# A nanobody against a transglycosylase SLT domain

The surface this nanobody covered was a largely helical patch on a transglycosylase SLT domain-containing protein from Gammaproteobacteria. It combined aromatic and aliphatic side chains with a few charges and some exposed backbone. All structures and effects on binding described here were inferred by computation, not observed in experiments.

Target sequence: MKKLLLTIALISTNASAFCFEEAGRVFDVNPKLLKAIAFTESSMNPSAFNDKNRNGTADYGLMQINSTWFERLEAKGISRDVVINDPCTNVFVGAWILAQNFETSGETWLSVGAYNAGYSNRTEKARQKYIGIVQTNLARLNE

Starting nanobody: EVQLVESGGGVVQPGGSLRLSCVASRIFFLIPMMAWYRQTPGNQRDWLATITISGTTTYADSVKGRFTVSRDNAKNTVYLQMNSLRPEDTALYYCRDGLKDYWGQGTLVTVSS

Residues are numbered sequentially along each chain, without an antibody numbering scheme. The binder's CDR1 and CDR3 shared a hydrophobic area formed by target V26, F27, I78, F92 and W96. CDR3 also reached target A75 and K76, the framework lay beside target G77, and CDR2 met target D86. Each variant was built on the working design, the best so far, and compared with it.

## The CDR loops and their starting contacts

The first variant combined S54G and L99I. Binder S54 had hydrogen-bonded to target D86, while L99 had nestled among target F27, I78, F92 and W96, its backbone bonding to W96. The pair lowered predicted affinity sharply and was dropped. No reliable binding arrangement emerged. Glycine lacks the hydroxyl, and isoleucine branches closer to the backbone than leucine, so either could have been responsible.

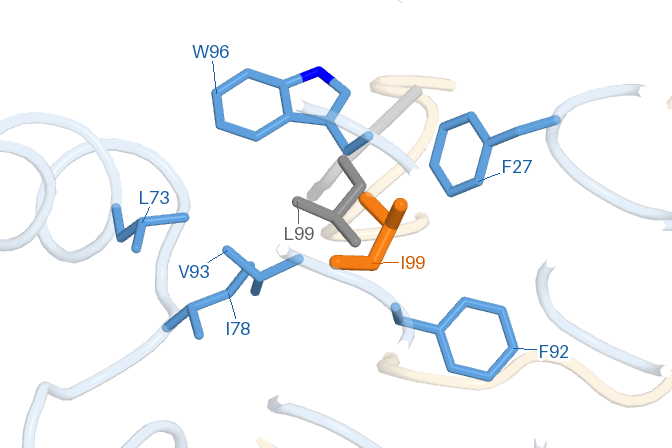
L99I beside target F27, I78, F92 and W96, with the old side chain gray, the new one orange and target residues blue. Each close-up shows one of several predicted models, with close polar atoms joined by dashes; the text counts only contacts that most of the models share.

R96Q changed a binder arginine that had hydrogen-bonded to the backbone of target A75 and lain against K76, despite their like charges. The modelled complex was much less stable, and the starting design stayed. The binder could not be placed with confidence. Any relief of repulsion was apparently outweighed by losing arginine's reach or charge.

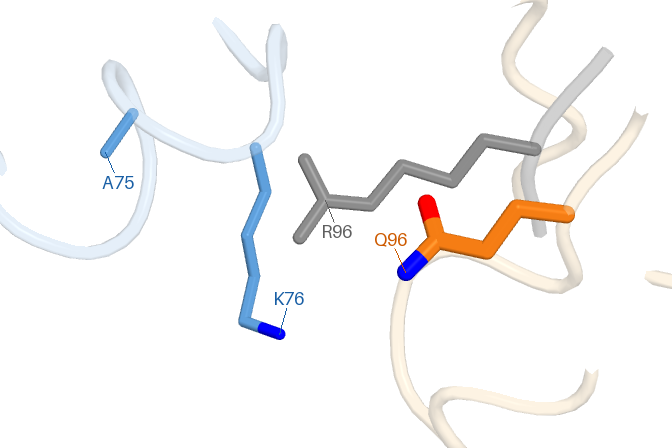
R96Q beside target A75 and K76.

L30R and T52R came together. Binder L30 had touched target E22 and V26, and T52 had hydrogen-bonded to D86. This variant was predicted to bind far less tightly and was set aside. Its position on the target was uncertain. Arginines near acidic residues may look attractive, but one or both may have been too bulky here.

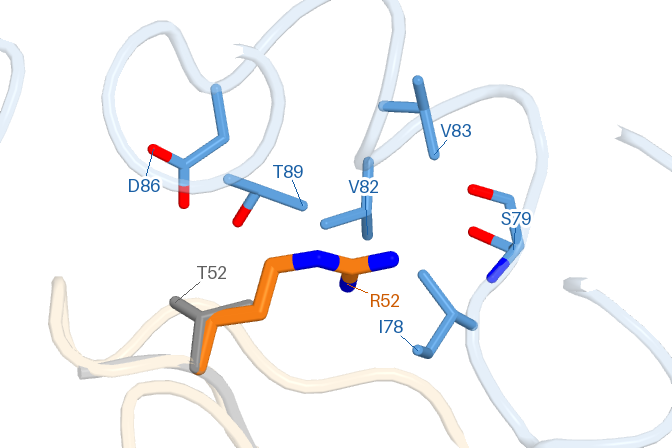
T52R near target V82, D86 and T89, with the variant laid onto the earlier design's pose.

R96K returned to the binder arginine that bonded to target A75. Predicted affinity stayed about the same, and arginine was retained. Lysine hydrogen-bonded to the backbone of target K76 instead. Set beside glutamine, this suggested that the position suited a long, positive donor able to reach a backbone carbonyl.

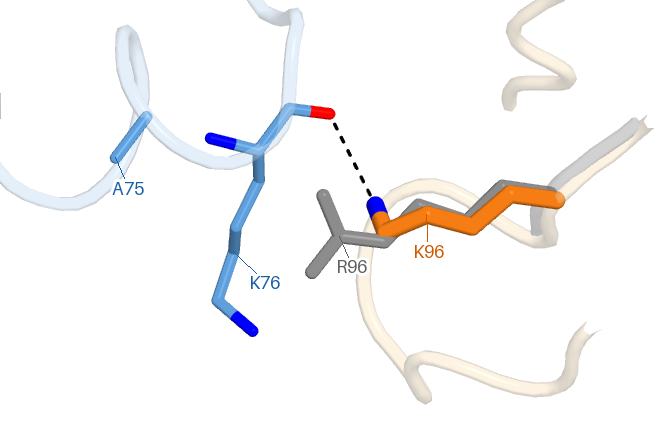
R96K beside target A75 and K76.

## Around target V26 and K76

L30V shortened the binder leucine that had rested against target E22 and V26. The complex was predicted to be more stable, and this became the working design. Valine only grazed V26, but binder F29 and P32 now settled against that residue. The smaller side chain probably let its neighbours approach, so the benefit seemed to lie in the fit of the whole loop.

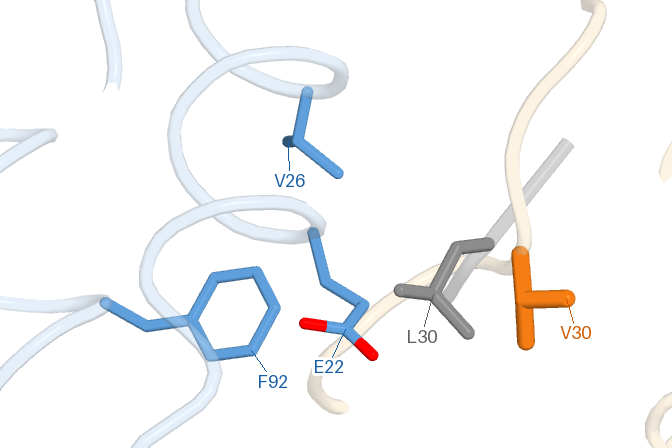
L30V near target E22, V26 and F92.

D101E lengthened the binder aspartate that had formed a salt bridge with target K76. The variant appeared in the model to bind much less tightly and was not kept. Glutamate preserved the salt bridge and also lay against K76, so the contacts did not explain the loss.

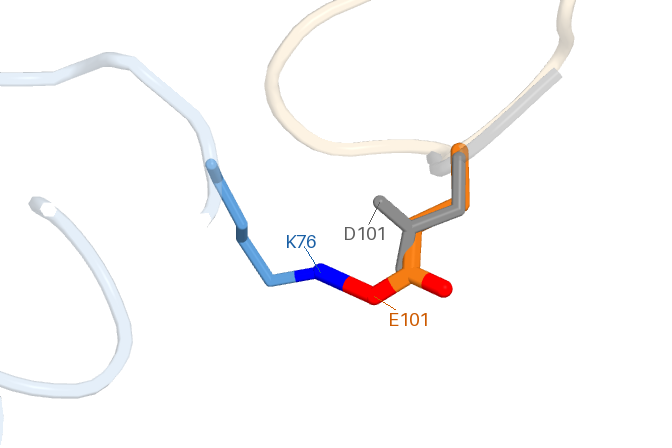
D101E beside target K76.

The next variant paired F29H with G98I. Binder F29 had leaned on target V26, and G98 had only brushed K76 and I78. Computed affinity fell steeply, leaving the working design unchanged. Histidine made no consistent contact. Isoleucine touched I78 and bonded through its backbone to K76, but binder R96 lost its hold on A75 and K76, and the D101 salt bridge disappeared. A bulky residue at 98 may have displaced its neighbours, although the histidine could also have contributed.

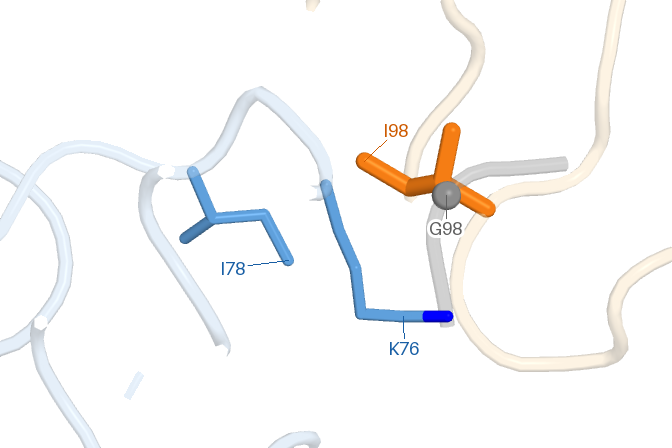
G98I beside target K76 and I78.

P32G removed the binder proline ring that had sat against target V26 and F92. The modelled complex was less stable, and proline stayed. Glycine scarcely reached either residue. Binder V30, S54 and L99 gained contacts, but F29 left V26, W47 left G77 and the D101 salt bridge broke. Proline probably both filled space and held CDR1 in shape.

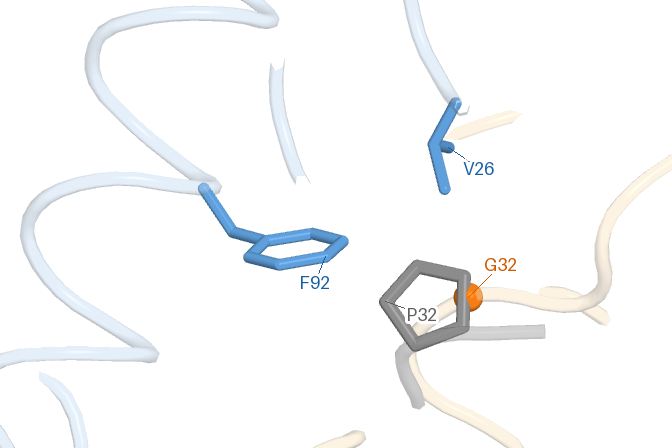
P32G beside target V26 and F92.

## The edge around target D86

T56R was combined with R96Q. In the working design, binder T56 had hydrogen-bonded to target D86, and R96 to the backbone of A75. The variant was expected to bind far less tightly and was discarded. The new arginine lay against target N85 and bonded to its backbone, while glutamine made only glancing contact with K76. Since R96Q had already been damaging alone, this said little about T56R.

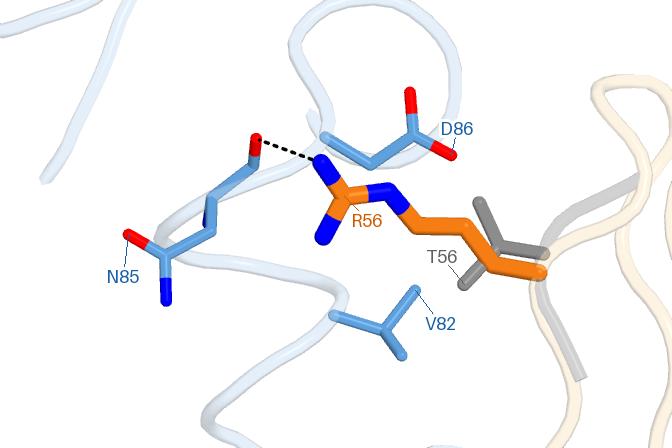
T56R near target V82, N85 and D86.

F28S and T56V followed. Binder F28 had made no lasting contact, whereas T56 had bonded to target D86. Together the mutations raised predicted affinity, and both entered the working design. Serine also stayed clear of the target, while valine rested against V82 and D86. Valine resembles threonine with a methyl replacing the hydroxyl, which may have suited V82, but an indirect effect of F28S on CDR1 was also possible.

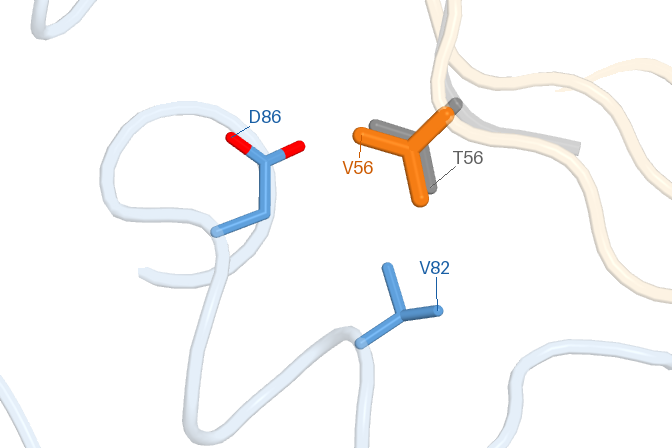
T56V beside target V82 and D86.

## The hydrophobic area and its rim

M33I and L99V altered two hydrophobic binder residues. M33 had touched target I78, T89 and F92, and L99 had spanned F27, I78, F92 and W96. The computed complex was much less stable, so neither was kept. Isoleucine retained only I78, and valine retained F27, while the backbones of binder residues 98 and 99 bonded to K76. These shorter, beta-branched side chains probably left the hydrophobic area underfilled.

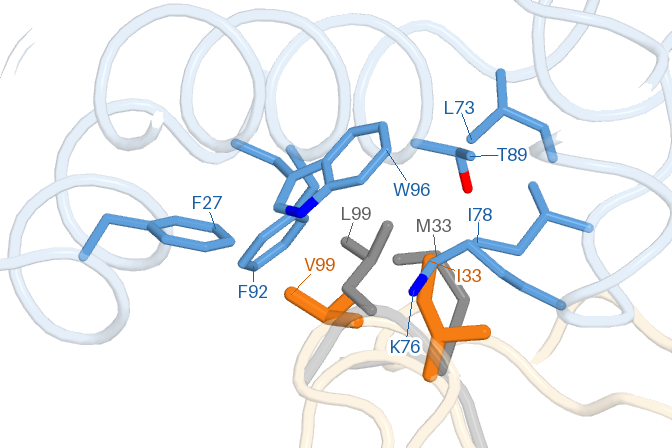
L99V and M33I among target F27, K76, I78, T89, F92 and W96.

P32S and L99G replaced the binder proline against target V26 and F92 and the leucine beside F27, I78, F92 and W96. Predicted binding was far weaker, and the pair was rejected. Serine kept proline's partners, but glycine merely skimmed F27 and W96. Although binder V30 reached V26, F29 lost that contact, M33 lost T89 and K100 lost F27. Removing the leucine was the likelier cause, though it was not isolated.

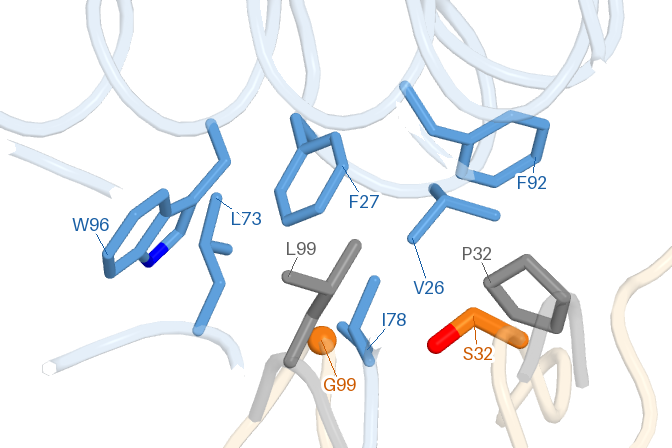
L99G and P32S near target V26, F27, I78, F92 and W96.

S54T added a methyl to the binder serine that had bonded to target D86. Predicted affinity was essentially unchanged, and serine remained. Threonine gave up the hydrogen bond and touched target C88, suggesting that this particular bond was replaceable.

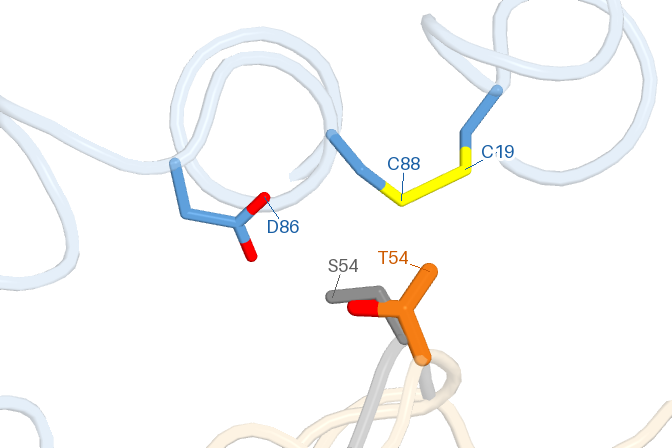
S54T near target C19, D86 and C88.

## Where CDR3 and its neighbours met the target

G98Y and K100W introduced large aromatics into CDR3. Binder G98 had lightly touched target K76 and I78, while K100 had lain along V26 and F27, bonding to the backbone of V26. The complex was predicted to be far less stable, and the working design stood. No dependable arrangement was found. The rings may have crowded the interface, and tryptophan also removed lysine's flexible, charged donor.

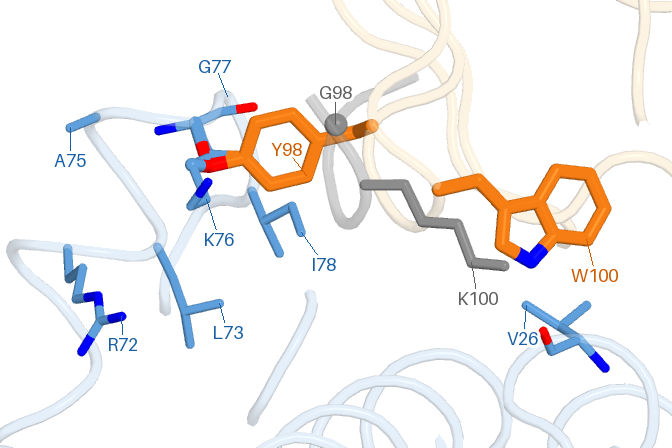
G98Y and K100W near target V26, A75, K76 and I78.

M33L was paired with G98S. Binder M33 had contacted target I78, T89 and F92, and G98 had been just within reach of K76 and I78. This variant was predicted to bind more tightly and became the working design. Leucine kept I78 and T89 but not F92, and binder V56 lost touch with V82. Serine fitted against K76 and I78 and hydrogen-bonded to the K76 backbone. A small donor plausibly filled the gap without displacing its neighbours, though the gain belonged to the pair.

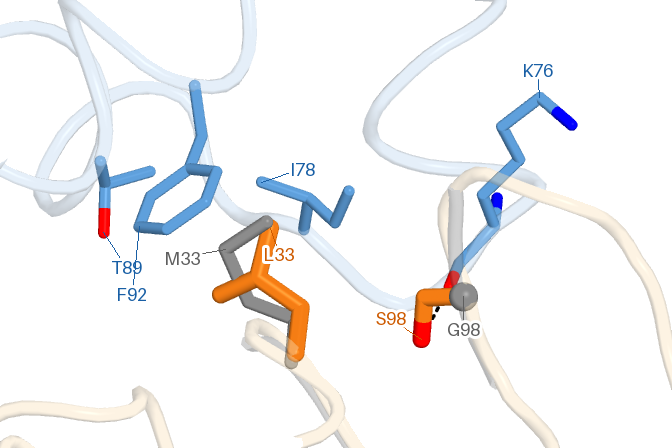
M33L and G98S among target K76, I78, T89 and F92.

S98N and L99T changed adjacent binder residues. S98 had bonded to the backbone of target K76, and L99 had occupied the area between F27, I78, F92 and W96. Modelled affinity dropped greatly, and neither mutation was adopted. The binder had no convincing placement. Asparagine may have been too large, or threonine too short and polar for its aromatic surroundings.

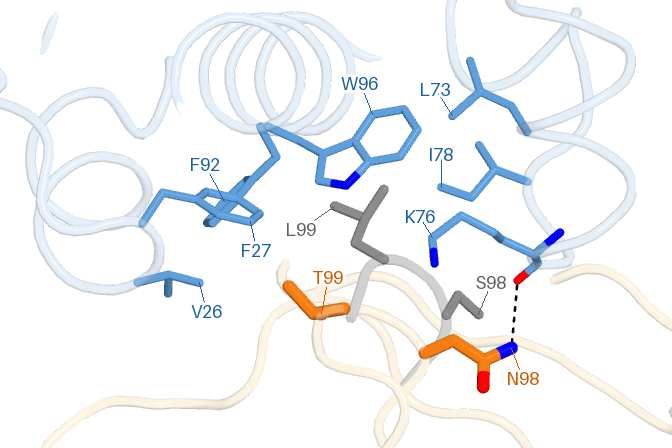
L99T and S98N near target F27, K76, I78, F92 and W96.

## The flank of CDR2

T57A trimmed a binder threonine that had no persistent target contact. The predicted complex was about as stable as before, and threonine was kept. Alanine made no regular contact either, consistent with a position outside the interface.

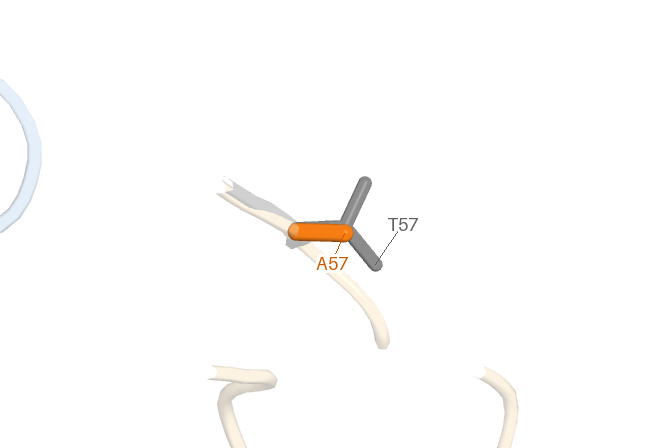
T57A, with no target residue close enough to be drawn.

## The resulting interface

The best design carried F28S, L30V, M33L, T56V and G98S. It was predicted to bind far better than the starting nanobody, with a confidently modelled interface.

Final nanobody: EVQLVESGGGVVQPGGSLRLSCVASRISFVIPLMAWYRQTPGNQRDWLATITISGVTTYADSVKGRFTVSRDNAKNTVYLQMNSLRPEDTALYYCRDSLKDYWGQGTLVTVSS

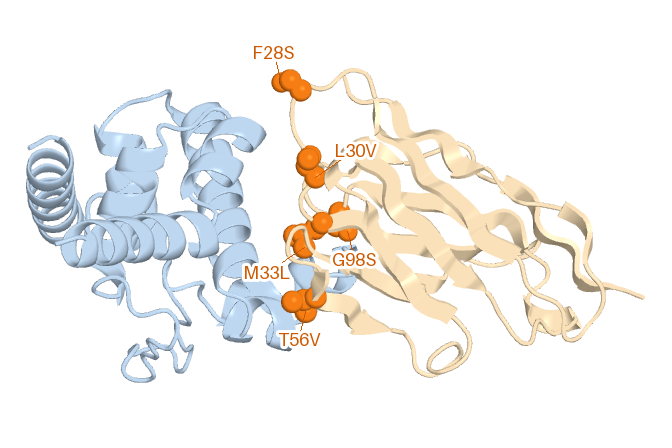
The whole final complex, with the target pale blue, the binder pale orange and side chains that differ from the start as orange spheres.

The predictions favored closely fitted hydrophobic side chains over target V26, F27, I78, F92 and W96. Binder L99 was central, and every variant replacing it fared far worse, although each carried a second mutation. Proline at binder 32, leucine at 33 and F29 covered the adjoining surface, helped by the smaller valine at 30.

Around the rim, they favored donors facing exposed target backbone: binder arginine or lysine at 96 near A75 and K76, serine at 98 beside K76, and the retained T50 and K100 at G77 and V26. Target K76 was better served by aspartate than glutamate at binder 101. Near target D86, small residues sufficed, with serine or threonine at binder 54 and valine at 56.

The predictions argued against glutamine at binder 96 and glycine at 32. On the evidence of paired mutations only, they also discouraged shortened or beta-branched residues at 99, arginines at 30 and 52, and bulky replacements at 98 and 100.